# Editing a nanobody against a DUF968 domain-containing protein

Target, a DUF968 domain-containing protein: MGGNLANSKAESDYMSAVASLGCIACRKMGYEGTPAEIHHIGNRTMGKRSSNYDTIPLCPIHHRTGPDAVHMNKKVFEAQFGTELELLKETVELLKIWRDSFV

Starting nanobody, numbered sequentially along the chain: EVQLVESGGGLVKPGGSLRLSCAASGFTISTAAMAWFRQAPGKEREFVSAIFNPRITRYADSVKGRFTISRDNAKNSLYLQMNSLRAEDTAVYYCAAVRLLLILSKNTPLKVWGQGTLVTVSS

Backbone model:
């Protein structure tokens, strides 16, 4: 296997596909192709991390640094773009549409 | 105008190589799913290869190990390197893209096809 103990190849491929969709918040604003990084959604128990399948693509501004970024103000972020769970559903839907387009 | 234009097809002997190019205009390929399909005379169009990003590529079993898909985001172009060509690879090769756009609050796949480039593998 090509991965190490932190992530499997399947998990790494999944997160790579998620990032390739581009920022989901920017998409809701009508922009295509904004480069994205991975945001793990949801609450984590101390000592446990979110599943690598519970990820959405966000650009640095909407992820970490902007005034409406999910890490800056989740309430404002969700009011503008939808809840993290809604965005996760959209991310999964986009990936399925993408995969089904070539199968 | 959104467009895909293939080039690089031609006549090649069995065992030879060709490199197909697909230039995209009107959209950015880096966040689109890109693929090659082919259609031999009298047959249905069939999947050849797809690329979602450098980590995720897919190949039809018939071309694995011989064909390599790649893209150059700076040139907004998709490529197919075809090695060890066989007679059964003879076909018109089509570049395809799926763009995912939010239209009327619905995620909508928009497919784009090129016009095709002919590859003939013959002695």
């Amino acid at each position: 296997m090509g991965g190490n103990l932190a992530n499997s190849k399947a998990e790494s491929d999944y997160m790579s596909a998620v990032a390739s969709l581009g920022c989901i918040a920017c998409r809701k604003m009508g922009y295509e192709g904004t480069p994205a990084e991975i945001h793990h959604i949801g609450n984590r128990t101390m000592g446990k991390r979110s599943s690598n399948y519970d990820t959405i693509p966000l650009c640095p501004i909407h992820h970490r640094t902007g005034p409406d970024a999910v890490h800056m103000n989740k309430k404002v972020f969700e009011a503008q773009f939808g809840t993290e769970l809604e965005l996760l559903k959209e991310t999964v839907e986009l990936l399925k549409i993408w995969r089904d387009s070539f199968v | 105008e959104v467009q895909l234009v293939e080039s690089g097809g031609g006549l090649v002997k069995p065992g030879g190589s060709l490199r197909l190019s697909c230039a995209a205009s009107g959209f950015t390929i880096s966040t689109a799913a890109m693929a090659w399909f082919r259609q031999a005379p009298g047959k249905e169009r069939e999947f050849v290869s797809a690329i979602f990003n450098p980590r995720i590529t897919r190949y039809a079993d018939s071309v694995k190990g011989r064909f390599t898909i790649s893209r150059d985001n700076a040139k907004n172009s998709l490529y197919l390197q075809m090695n060890s060509l066989r007679a059964e690879d003879t076909a018109v090769y089509y570049c395809a893209a799926v763009r995912l756009l939010l239209i009327l609050s619905k995620n909508t796949p928009l497919k784009v096809w090129g016009q095709g480039t002919l590859v003939t593998v013959s002695s």

All structures and binding effects here are model predictions, and experiments might show otherwise.

## CDR3 and CDR2 near the target's acidic residues

How do the CDR3 edits R99N and L101K compare with the starting nanobody, the initial reference?

They are expected to reduce affinity greatly and are dropped. Binder R99 forms a salt bridge with target E32, and L101 rests against that same glutamate. The variant has no reliable pose, and losing the charge pair is one possible cause.

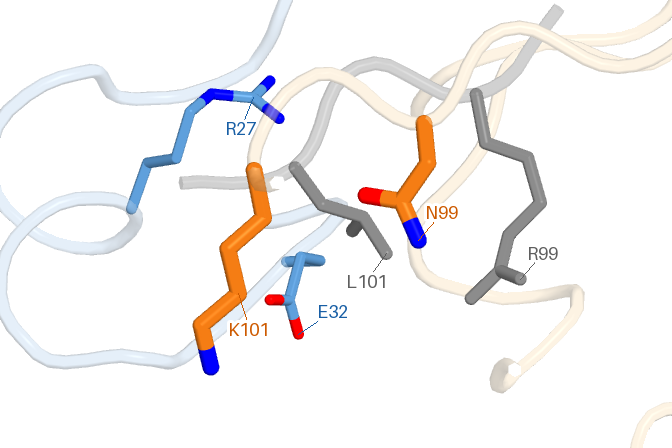
R99N and L101K near target R27 and E32, with old side chains gray, new ones orange and target residues blue. The close-ups each come from a single predicted structure, whose polar contacts are dashed; only those that persist from model to model count as bonds in the text.

What does I56N do in CDR2?

It is expected to help and joins the reference. Isoleucine lies against target D13 and A17, whereas asparagine keeps the D13 contact and hydrogen-bonds to its backbone, probably suiting this polar helix surface better. A close approach between the positive charges of binder R58 and target R99 also disappears.

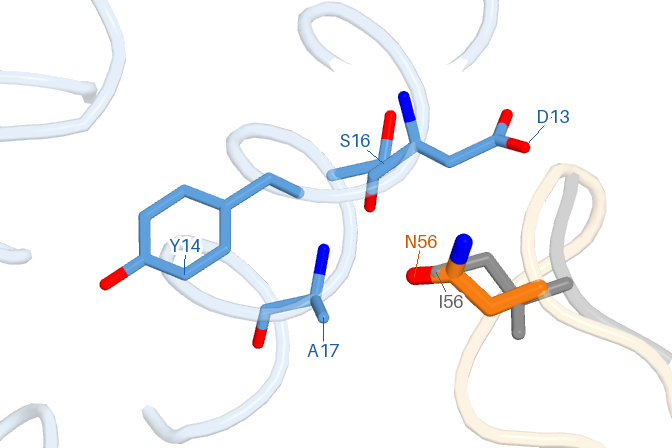
I56N beside target D13 and A17.

What follows from combining F52N, R55W and P109L?

Binding is predicted to diminish, so the reference stands. Binder F52 covers target W98 and R99, R55 pairs with target D13, and P109 meets target I97. With three patches altered and no dependable pose, the cause is unresolved.

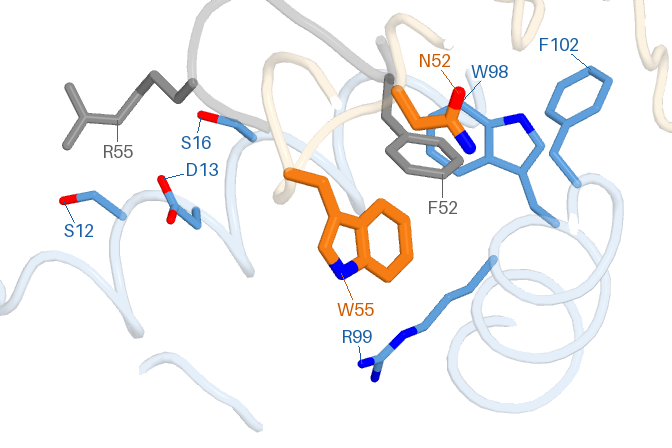
F52N and R55W near target D13, S16 and W98.

How does P109I fare alone?

This variant is less likely to bind, by the model, and is set aside. The CDR3 proline touches target I97, but the isoleucine variant cannot be placed with confidence. Since both residues are nonpolar, proline's shape or backbone restraint may be what matters.

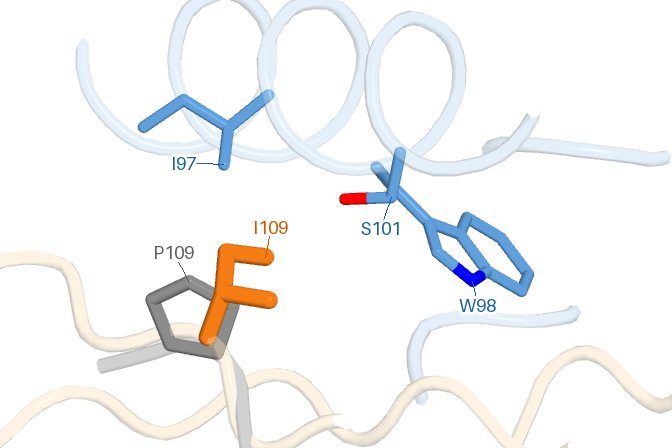
P109I beside target I97, W98 and S101.

What happens with T31S, A97P and R99L together?

They are expected to hurt badly and are not kept. In CDR1, T31 touches target L21 and G33, while CDR3 A97 only grazes target F102. No trustworthy pose emerges. Leucine cannot replace the salt bridge to target E32, and proline might distort the base of CDR3.

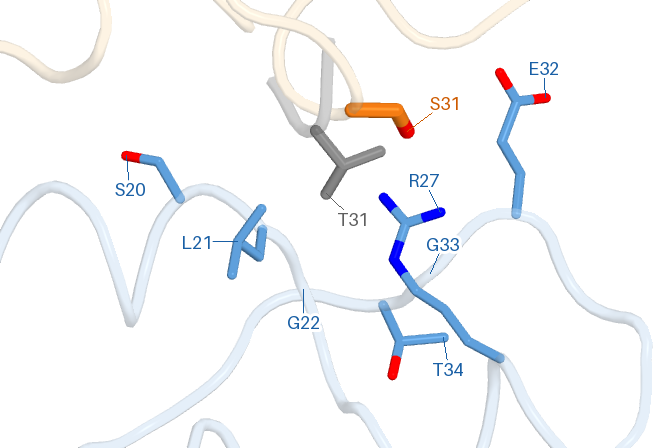
T31S laid onto the reference pose, near target L21, R27 and G33.

How does the pair A33L and R55A compare?

A steep reduction in affinity is expected, leaving the reference unchanged. Binder A33 sits against target W98 and F102, where leucine may be too bulky, and alanine at 55 cannot form the salt bridge to target D13. Either could explain why the variant finds no convincing pose.

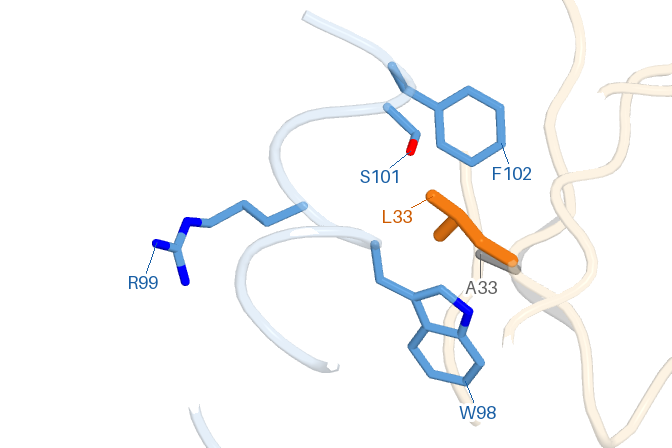
A33L laid onto the reference pose, near target W98 and F102.

## Along the target's helices

What comes of a round with N53D, R58Y and N107W?

It is predicted to boost binding greatly, and all three edits enter the reference. Binder N107 touches only target L94, while tryptophan also reaches R27 and K28 and hydrogen-bonds to E90. Binder D53, like the asparagine, hydrogen-bonds around target S16. Binder R58 grazes target R99, and tyrosine there makes no lasting contact. The broad tryptophan ring is a plausible contributor, though this round does not isolate it.

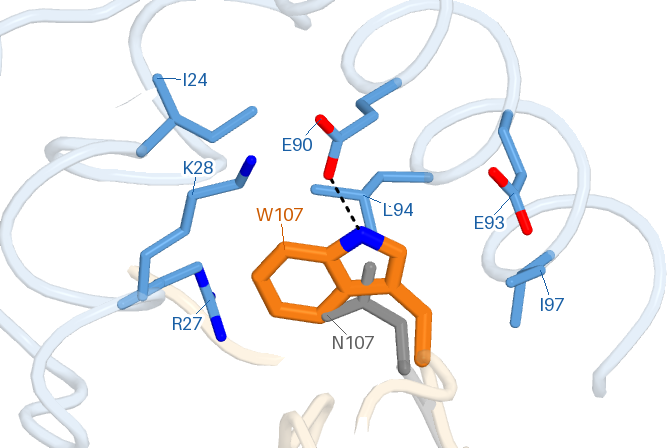
N107W among target R27, K28, E90 and L94.

What is the effect of I29F with F52L?

The pair is expected to enhance affinity and is carried forward. Binder position 29 has no steady target contact in either form. F52 spans target W98, R99 and F102, whereas leucine touches only W98, which binder V98 now reaches too. The loops may settle better around that ring, but neither edit can be credited alone.

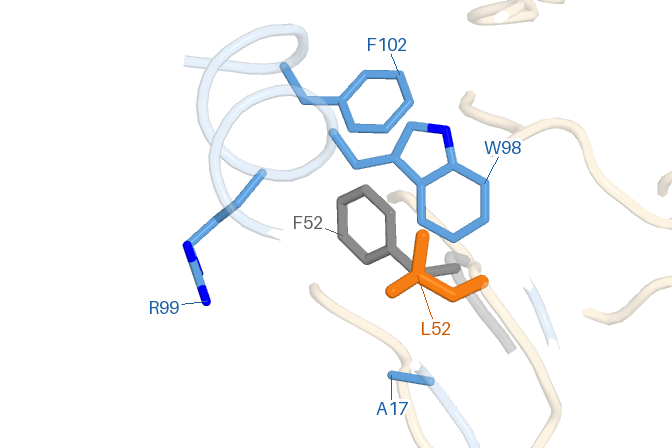
F52L near target W98, R99 and F102.

## Around the target's E32 loop

Does S30I change anything?

Predicted binding is about the same, so serine stays. It only brushes target S20, while isoleucine meets target P35, a contact that apparently adds little.

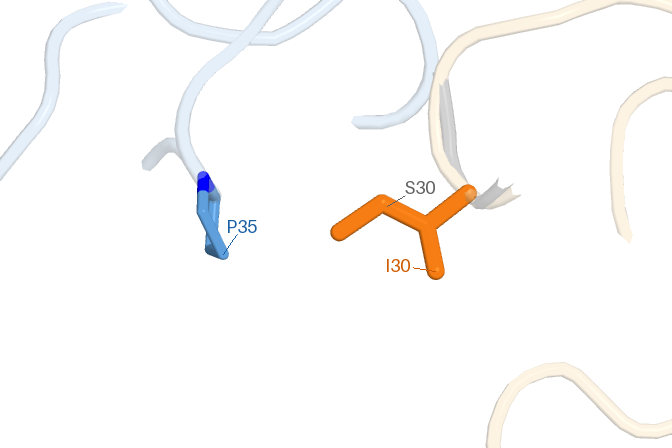
S30I beside target P35.

What does the binder edit R99G do by itself?

It is expected to reduce affinity sharply, and arginine is retained. Glycine cannot form the salt bridge to target E32, and the variant has no reliable pose. Added flexibility may contribute, but the losses in rounds containing R99N and R99L also fit a need for this charge pair.

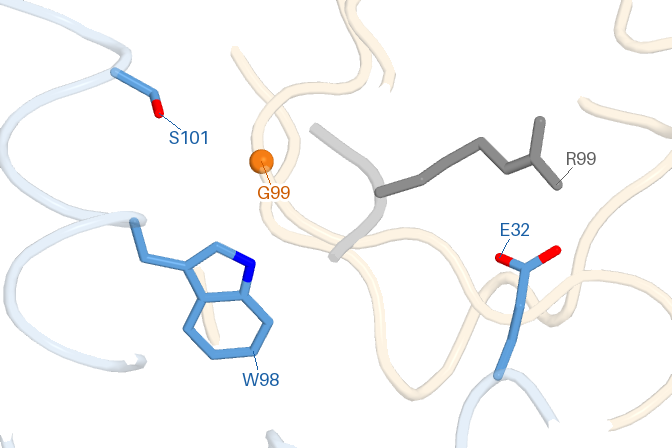
R99G laid onto the reference pose, near target E32, W98 and S101.

How do T31V, A33G and L101G fare?

By the model, the variant is far less likely to bind, and it is discarded. The edits remove a hydroxyl near the target's E32 loop, a methyl against target W98 and F102, and a leucine against E32 itself. Lost packing is plausible, but the new pose is too uncertain to tell.

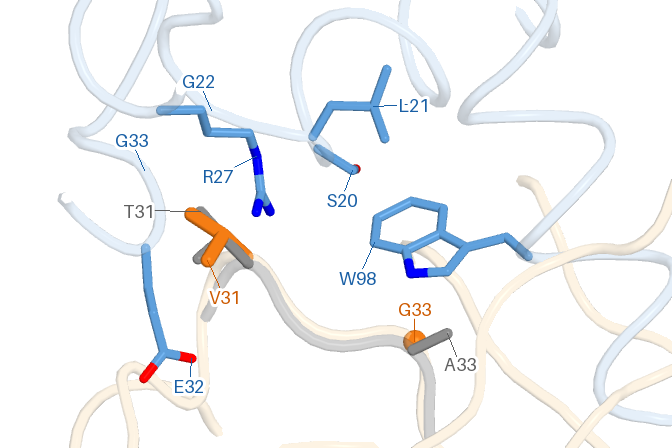
T31V and A33G laid onto the reference pose, near target L21, E32 and W98.

And T31E alone?

It is predicted to diminish binding greatly, so threonine remains. Glutamate keeps the contacts with target L21 and G33, adds a salt bridge to R27, and trades a hydrogen bond to the E32 backbone for bonds to G33 and T34. These contacts do not explain the loss, although burying a charge could be costly.

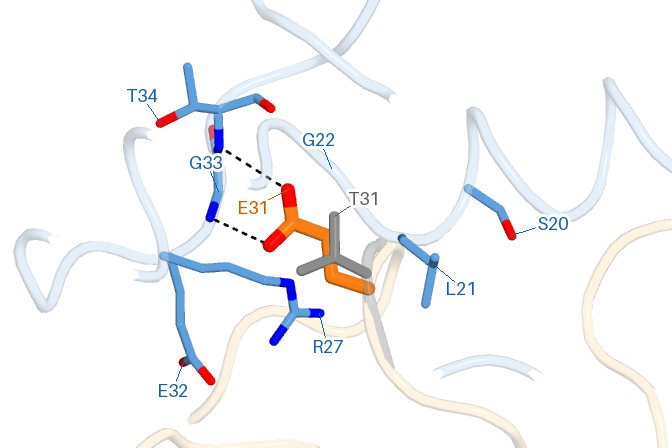
T31E among target L21, R27, G33 and T34.

## The target's hydrophobic patch and its neighbors

What does W107M do in CDR3?

Expected affinity hardly moves, and the reference keeps tryptophan. Methionine still touches target R27 and L94 but gives up K28 and the hydrogen bond to E90, while binder L102 picks up the K28 contact. That hydrogen bond therefore seems dispensable when a large nonpolar side chain covers the site.

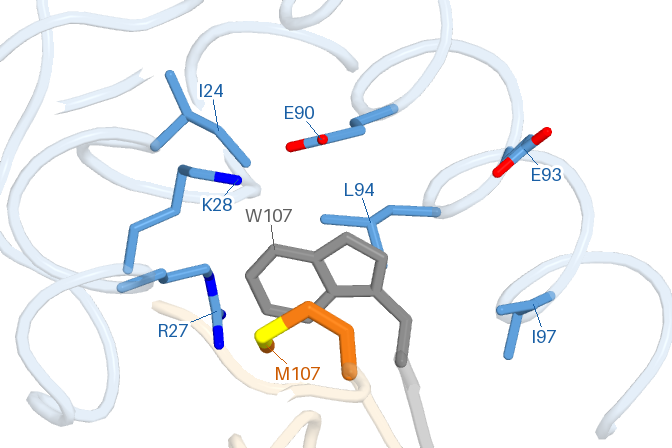
W107M near target R27, K28, E90 and L94.

How does A33V combine with L52W?

The combination is expected to hurt and is dropped. Valine retains alanine's contacts with target W98 and F102, and tryptophan extends beyond W98 to target R99 and F102. Binder V98, however, loses target W98, suggesting that the extra bulk disturbs neighboring packing.

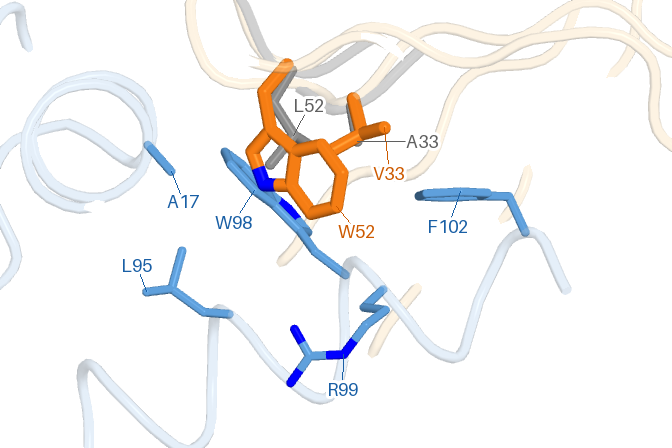
A33V and L52W near target W98, R99 and F102.

What results from A33L, N56R and W107K?

Binding is predicted to diminish markedly, and the reference holds. No dependable pose remains to inspect. Leucine may crowd target W98 and F102, arginine may lose asparagine's bond to the target D13 backbone, and lysine brings positive charge where tryptophan lies against target R27 and K28.

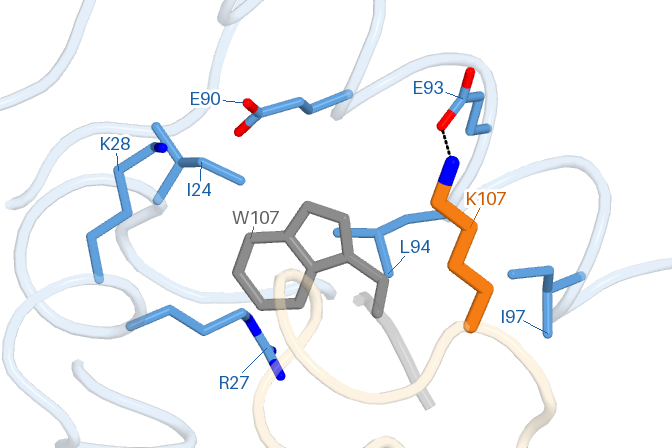
W107K near target R27, K28 and E90.

Where does a round of M34Y, L52M and N56Y lead?

The model makes this variant much less likely to bind, and it is not kept. Binder position 34 grazes target F102 either way, and M52 keeps target W98 while adding target R99. Y56 touches target D13 and A17 but lacks the backbone hydrogen bond, and binder R55 slips off target S12 and S16. A looser hold on this helix may contribute.

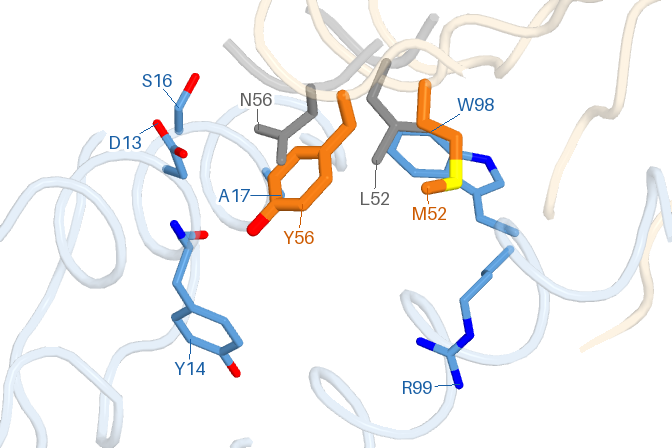
L52M and N56Y near target D13, A17 and W98.

What about T31Y with R55N?

Predicted affinity is essentially level, so neither is adopted. Y31 spreads onto target S20, G22 and T34 but loses threonine's bond to the target E32 backbone. N55 still touches target D13, without arginine's salt bridge. The effects may cancel, or both may be small.

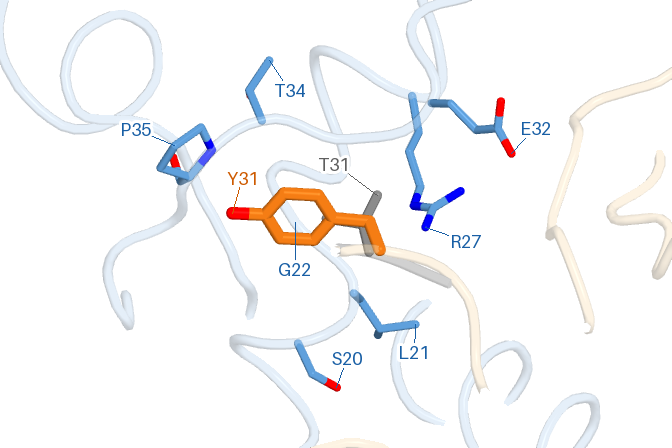
T31Y among target S20, L21, G22 and T34.

## The whole interface

The best design carries I29F, F52L, N53D, I56N, R58Y and N107W, and by the model it is far more likely to bind than the start.

Its sequence: EVQLVESGGGLVKPGGSLRLSCAASGFTFSTAAMAWFRQAPGKEREFVSAILDPRNTYYADSVKGRFTISRDNAKNSLYLQMNSLRAEDTAVYYCAAVRLLLILSKWTPLKVWGQGTLVTVSS

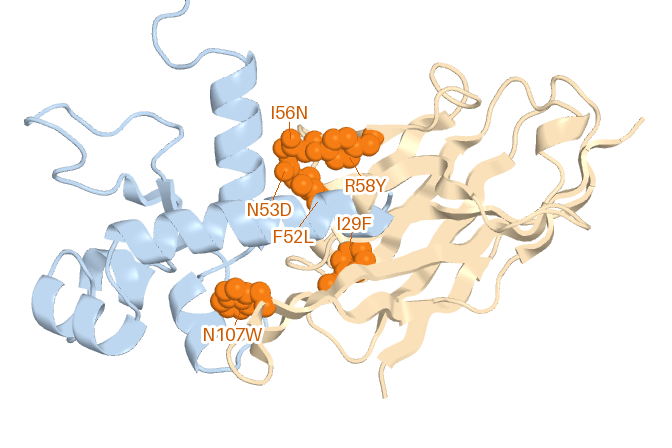
The final complex, with the target pale blue, the binder pale orange and side chains that differ from the start as orange spheres.

The predictions favor a close nonpolar fit around target W98 and F102, supplied by binder A33, A35, A50, L52 and V98 with framework F37 and F47. Nearby, binder L100 and P109 cover target I97, and a large uncharged residue at 107, tryptophan or methionine, lies across target R27 and L94.

Among polar contacts, they favor arginine at binder 99 opposite target E32 and asparagine at 56 against the target D13 backbone, both supported by single edits. Binder D53 hydrogen-bonds to target S16 and S20, and T31 to the target's E32 loop. The salt bridge from binder R55 appears replaceable, at least alongside T31Y.

The predictions disfavor removing binder R99, placing glutamate at 31, or exchanging P109 for a branched aliphatic residue. They also lean against changing binder A33, though it is only ever edited together with other positions. Extra contacts alone do not ensure better predicted binding.